# Mutating a minibinder against a Halorhabdus DUF2249 protein

The binder covers a patch of helices and loops on a DUF2249 domain-containing protein from Halorhabdus, where prolines, histidines and a tyrosine lie among charged side chains.

Target sequence: MPTTTLDLRDVPPPERHPKIHDAFENLESGEALQIVNDHEPKPLFYEFQAEVESFDADRYEVERRGDGEFLATLPKK

Starting 70-residue minibinder: MKKELLTPEFLEEFKKMTPEEKIVAFLEVVPYEKDAELFIYEHKSGEMSADYFGNMATRVVEKDVKELFQ

Modelled complex:
């Protein structure tokens, strides 16, 4: 599954959610957006599940890789 | 407990709440306590404005009510 990585830890907080939406919209079907975050992005998951019909919520994954590093995978249908 | 609170009547009251009231009420119906704290954290950090939170939370509640009652 082709994956695009977006590291949010350098992004100012107010810009994070808009940047994620833009990157996800640019994906093609069958691709995934992988984000790197400084906390578990549960609000993002709920937002995408509610608003983004092309989001494949069943294949959403989150991995904690260490202090301040969470890797979330948002597949596009 | 959380899903039993998600009624059409609750949804109509939730829609009338201010963004700050929605934050509190949403914490009571979200199935995971840690998840609720992450919403608060993102609001306080500026990742999510009160209006944005309120709109998103309303959509989540609406979806859950529809799944339970439609």
């Amino acid at each position: 599954m082709p994956t695009t990585t977006l590291d949010l830890r350098d992004v100012p907080p107010p810009e994070r959610h808009p940047k994620i939406h833009d990157a996800f919209e640019n994906l093609e079907s069958g691709e995934a957006l992988q984000i790197v975050n400084d906390h578990e992005p549960k609000p993002l998951f709920y937002e995408f599940q509610a608003e983004v019909e092309s989001f494949d919520a069943d294949r959403y994954e989150v991995e904690r890789r260490g202090d301040g590093e969470f890797l979330a995978t948002l597949p596009k249908k | 407990m959380k899903k039993e609170l998600l009624t059409p009547e609750f949804l109509e009251e939730f829609k009338k709440m201010t963004p700050e009231e929605k934050i509190v009420a949403f914490l009571e119906v979200v199935p995971y306590e840690k998840d609720a704290e992450l919403f608060i954290y993102e609001h306080k950090s500026g990742e999510m404005s009160a209006d944005y939170f309120g709109n998103m939370a309303t959509r989540v509640v609406e979806k859950d009510v529809k799944e339970l009652f439609q």

All structures and outcomes here are computed predictions about the interface, not measurements. Each variant is built on the baseline, the best design so far.

## Asp51 to Lys, Asn55 to Asp

Neither residue, both in binder helix 4, steadily touches the target. Do these mutations favour or disfavour binding?

Result: They disfavour predicted binding, so the baseline stays. No reliable pose emerges, and the contacts offer no explanation.

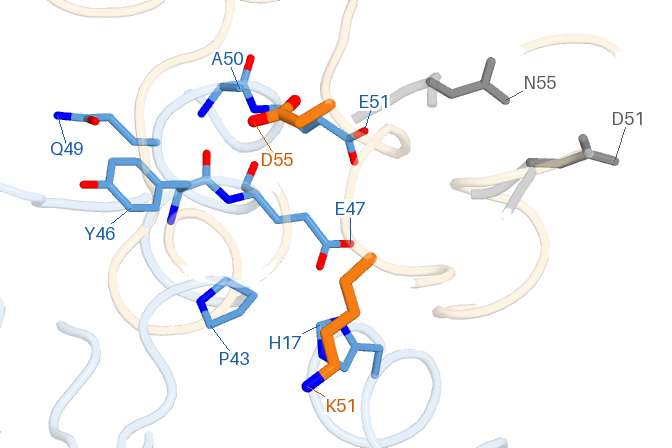
Asp51 to Lys and Asn55 to Asp overlaid on the baseline pose, with old side chains gray, new ones orange and target residues, including Glu47, blue. Throughout, dashed lines are the polar contacts of just the one model drawn; the text follows the consensus of the predictions, so the two can differ.

## Tyr32 to Asn, Phe39 to Lys

Binder loop residue Tyr32 makes no steady contact, while Phe39 in helix 3 rests against target Pro43 and Tyr46. Does this variant outperform the baseline?

Result: No, it is predicted to underperform and is dropped. Its placement is uncertain, but a charged lysine probably suits those two rings poorly.

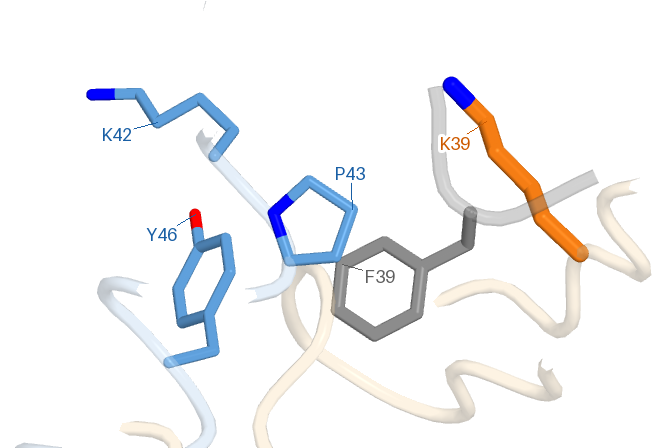
Phe39 to Lys, overlaid near target Lys42, Pro43 and Tyr46.

## Asp35 to Leu, Lys63 to His

Asp35 in binder helix 3 touches target Lys42 and hydrogen-bonds to Tyr46. Lys63 in helix 4 grazes target Gln49. Do the mutations weaken or strengthen binding?

Result: They weaken predicted binding and are discarded. The model finds no dependable pose, perhaps because leucine cannot make that hydrogen bond.

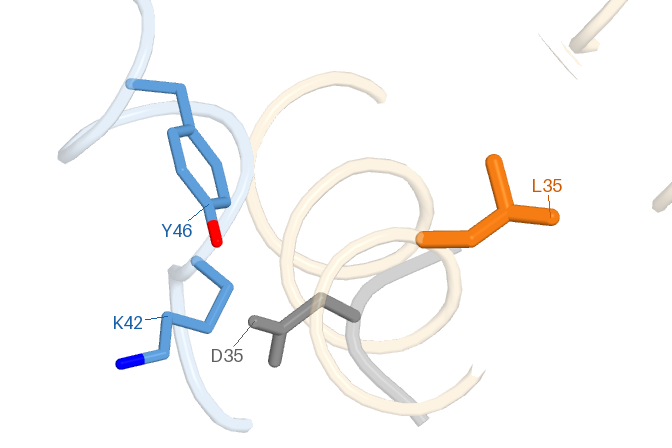
Asp35 to Leu, overlaid near target Lys42 and Tyr46.

## Asp35 to Ser, Glu42 to Asp

In binder helix 3, Asp35 meets target Lys42 and Tyr46, while Glu42 hydrogen-bonds to target His17 and His39. How does binding shift, if at all?

Result: Predicted binding shifts downward, and the baseline stands. The pose is unresolved; both shorter side chains may struggle to reach their partners.

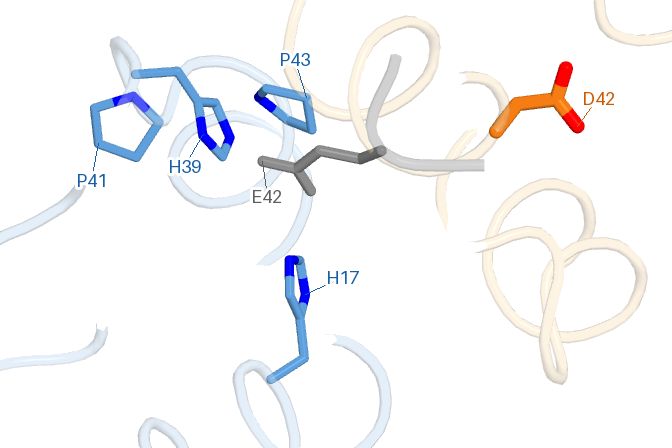
Glu42 to Asp, overlaid near target His17 and His39.

## Tyr32 to Asp, Glu47 to Met

Of these binder loop residues, Tyr32 lacks a steady partner, while Glu47 touches target Pro13 and forms a salt bridge with Arg16. Is binding favoured or disfavoured?

Result: It is strongly favoured in the prediction, and this variant becomes the baseline. Met47 lies against target Pro13, Arg16, His17 and His39, while Asp32 makes no steady contact. Elsewhere, binder Asp35 gains a salt bridge to target Lys42, Met1 reaches target Tyr46, and Leu38 reaches target His39. Broader packing may help, but neither mutation is tested alone.

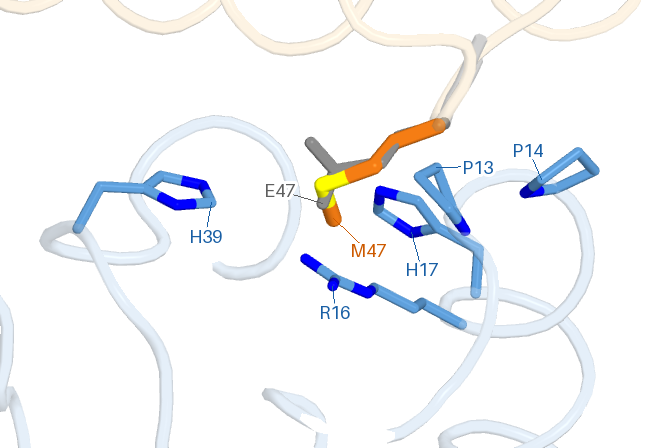
Glu47 to Met beside target Pro13, Arg16, His17 and His39.

## Met48 to Arg, Tyr52 to Phe

Binder loop residue Met48 touches target Pro43. Tyr52 in helix 4 contacts target His17 and hydrogen-bonds to target Glu47. Does this variant beat the baseline?

Result: No, it is predicted to bind far worse and is rejected. It has no convincing pose. Phenylalanine lacks the hydrogen-bonding hydroxyl, and arginine may fit poorly against proline.

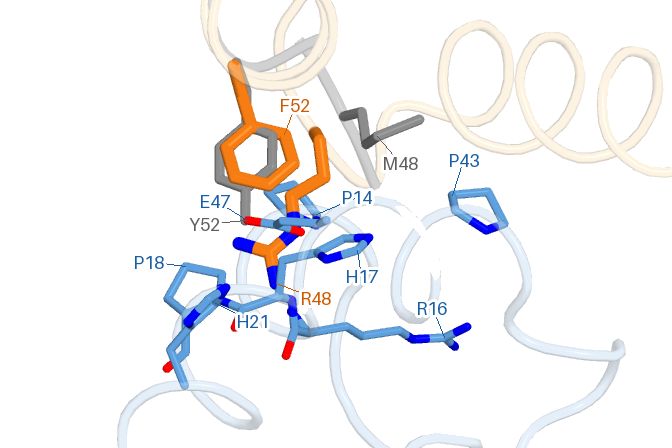
Met48 to Arg and Tyr52 to Phe, overlaid near target His17, Pro43 and Glu47.

## Asp35 to Trp, Leu38 to Ile

Binder Asp35 bonds with target Lys42 and Tyr46, and its helix neighbour Leu38 nestles against target His39, Glu40, Lys42 and Pro43. Does binding weaken or strengthen?

Result: Predicted binding weakens sharply, so the baseline holds. Placement is unreliable. Tryptophan gives up the carboxylate and isoleucine branches closer to the backbone, and either could spoil the fit.

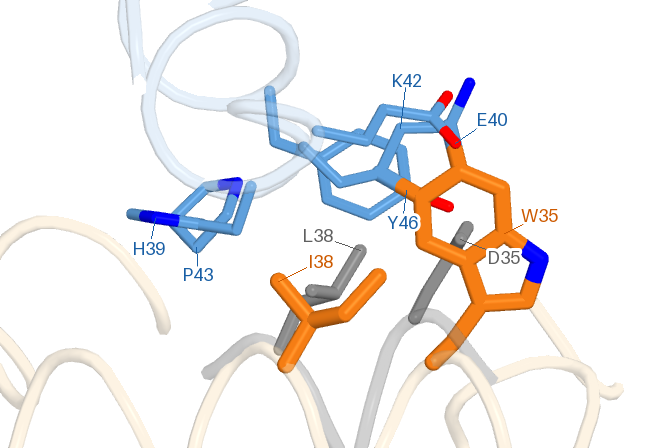
Asp35 to Trp and Leu38 to Ile beside target His39, Lys42 and Tyr46.

## Ser45 to Trp, Met56 to Asp

Ser45 in binder helix 3 brushes target Pro13, and Met56 in helix 4 leans on target Glu47. Which way, if any, does binding move?

Result: Computed binding moves far downward, and neither mutation is kept. The pose is uncertain, but aspartate may repel target Glu47, and tryptophan may crowd Pro13.

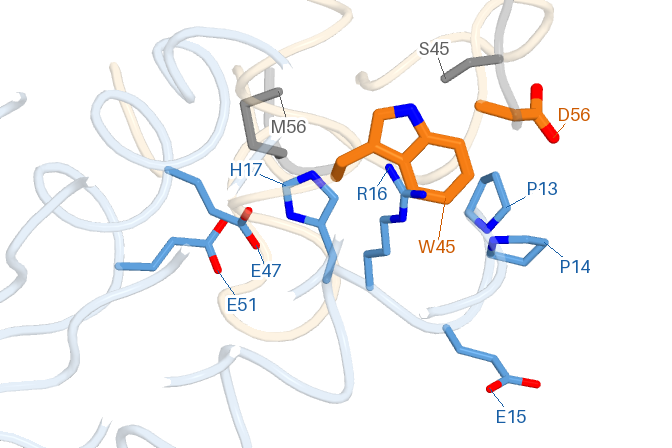
Ser45 to Trp and Met56 to Asp, overlaid near target Pro13 and Glu47.

## Glu28 to Lys, Met47 to Glu

Glu28 in binder helix 2 has no steady contact, while Met47 touches target Pro13, Arg16, His17 and His39. Does this pair favour or disfavour binding?

Result: It favours predicted binding and becomes the baseline. The restored Glu47 keeps Pro13 and regains the Arg16 salt bridge, but leaves the histidines. Binder Met48 now touches target His17, and binder Tyr41 loses a hydrogen bond to target Asp38. Lys28 finds no steady partner, so any contribution is probably indirect. Methionine at 47 appears dispensable.

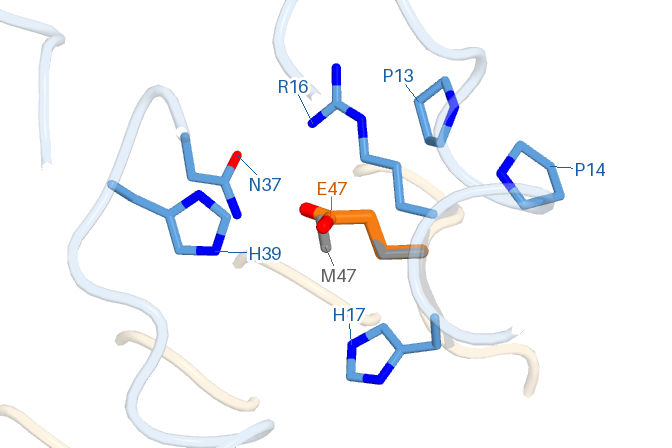
Met47 to Glu beside target Pro13, Arg16, His17 and His39.

## Asp35 to Asn, Arg59 to Tyr

Both binder residues form salt bridges: Asp35 with target Lys42, and Arg59, in helix 4, with target Glu51. Does this variant outperform the baseline?

Result: No, it falls far behind in predicted binding and is dropped. No clear pose emerges, plausibly because neutral replacements forfeit both bridges.

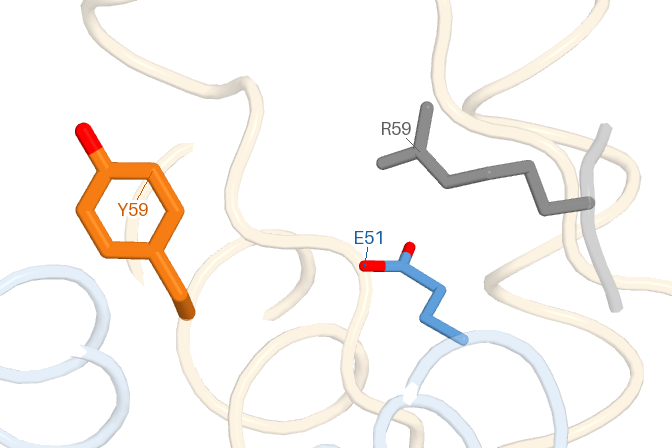
Arg59 to Tyr, overlaid near target Glu51.

## Phe39 to Leu, Met48 to Leu

Binder Phe39 sits against target Pro43 and Tyr46, and Met48 against target His17. Do two leucines weaken or strengthen binding?

Result: They greatly weaken modelled binding and are not kept. Leu48 still touches His17, but Leu39 retains only Pro43, and binder Pro31 also loses Tyr46. Thinner packing around that tyrosine is a likely cause.

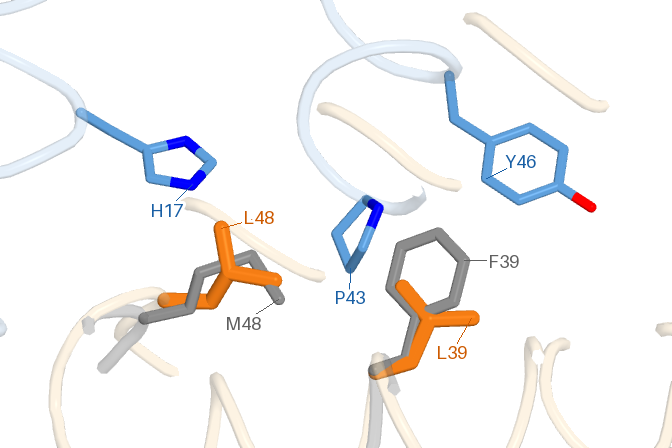
Phe39 to Leu and Met48 to Leu beside target His17, Pro43 and Tyr46.

## Asp35 to Tyr, Arg59 to Gln

Binder Asp35 and Arg59 pair with target Lys42 and Glu51, respectively. How does binding shift, if at all?

Result: Predicted binding shifts steeply downward, leaving the baseline unchanged. The binder cannot be placed reliably, which suggests that polar groups are poor substitutes for these charges.

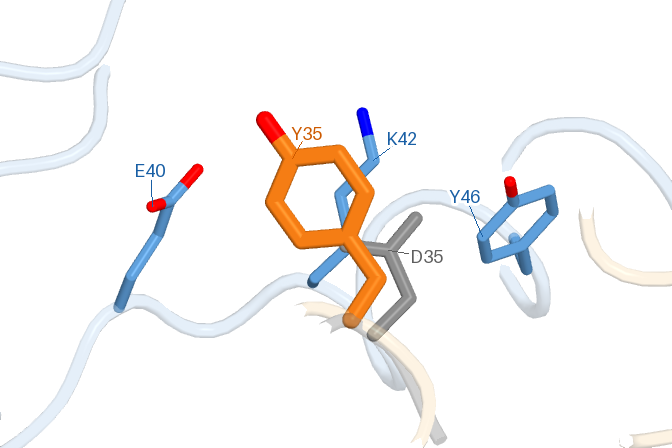
Asp35 to Tyr beside target Glu40, Lys42 and Tyr46.

## Val30 to Arg, Met48 to Tyr

In the binder's loops, Val30 skims target Tyr46 and Met48 contacts target His17. Do these mutations favour or disfavour binding?

Result: They strongly disfavour predicted binding and are discarded. The pose is unsettled; either larger side chain might be hard to accommodate.

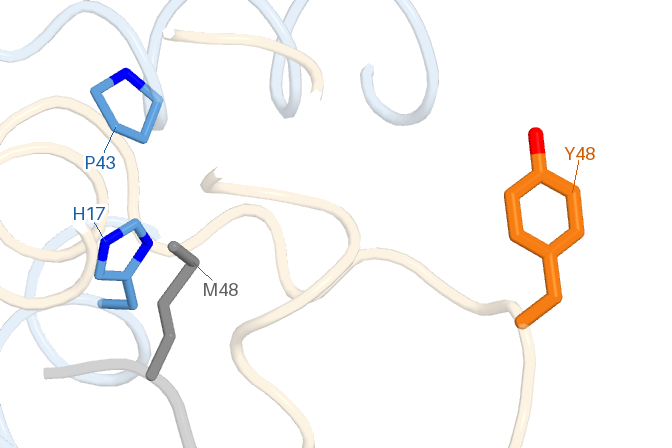
Met48 to Tyr, overlaid near target His17 and Pro43.

## Glu42 to Val, Arg59 to Lys

Binder Glu42 hydrogen-bonds to target His17 and His39, while Arg59 pairs with target Glu51. Does this variant surpass the baseline?

Result: No, it is predicted to bind far worse and is set aside. It lacks a trustworthy pose. Lysine preserves the charge, so valine's inability to bond with the histidines seems the likelier problem.

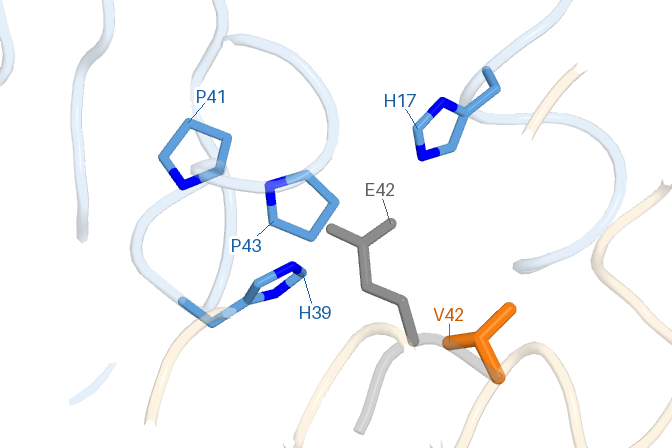
Glu42 to Val, overlaid near target His17 and His39.

## Phe39 to Tyr, Glu42 to Ser

Binder Phe39 meets target Pro43 and Tyr46, and Glu42 spans target His17 and His39. Does binding weaken or strengthen?

Result: Computed binding weakens greatly, and the baseline remains. Placement is doubtful. Serine is probably too short to span the histidines, and tyrosine's added hydroxyl may disturb packing.

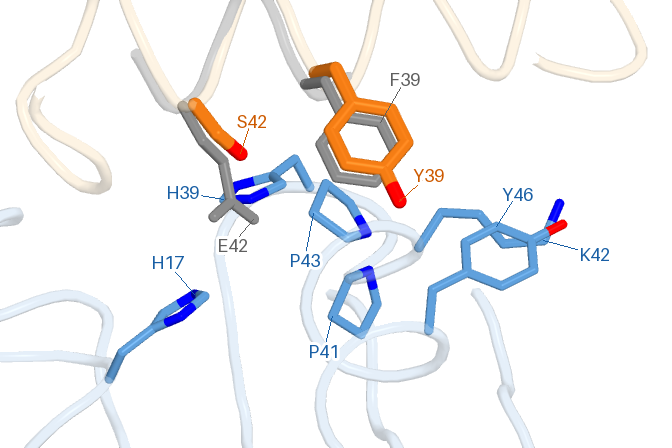
Phe39 to Tyr and Glu42 to Ser beside target His17, His39, Pro43 and Tyr46.

## Asp35 to Asn, Phe39 to Ile

Binder Asp35 bonds with target Lys42 and Tyr46, while Phe39 covers target Pro43 and Tyr46. Does binding shift, and which way?

Result: It shifts far downward in the prediction, and the variant is dropped. Ile39 keeps both partners, but Asn35 merely touches Lys42, without the salt bridge or hydrogen bond, a likely cost. Binder Met56 gains target Tyr46, while binder Met1, Tyr52 and Val60 lose target Tyr46, His17 and Ala50, respectively.

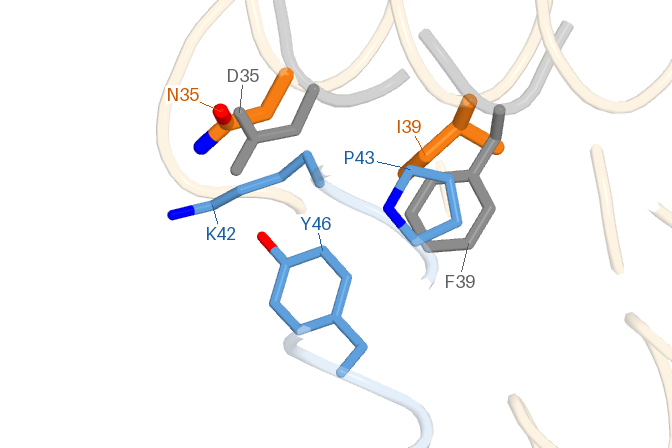
Asp35 to Asn and Phe39 to Ile beside target Lys42, Pro43 and Tyr46.

## The final design: Glu28 to Lys, Tyr32 to Asp

The best design overall: MKKELLTPEFLEEFKKMTPEEKIVAFLKVVPDEKDAELFIYEHKSGEMSADYFGNMATRVVEKDVKELFQ

It is predicted to bind far better than the start, with a confidently modelled interface. Because position 47 returns to glutamate, only Lys28 and Asp32 differ. Neither steadily touches the target, so their direct contacts do not explain the gain.

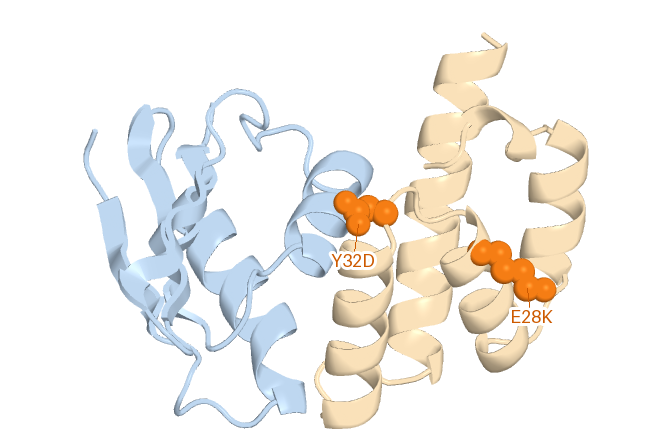
The final complex, with the target pale blue, the binder pale orange, and Lys28 and Asp32 as orange spheres.

## What this target wants

The predictions favour an interface centred on binder helix 3: aspartate at 35 for target Lys42 and Tyr46, leucine at 38 and phenylalanine at 39 around target Pro43, and glutamate at 42, long enough to reach target His17 and His39.

Around that core, they favour binder Met48 against target His17, Tyr52 and Met56 against target Glu47, and Arg59 opposite target Glu51. Binder position 47 accepts glutamate or methionine beside target Pro13 and Arg16.

Mutations come in pairs here, so single-position lessons are inferences. Still, the predictions argue against removing the charge at binder position 35, shortening 42, replacing Phe39 or placing an acid beside target Glu47. They favour preserving those contacts while exploring positions outside the interface.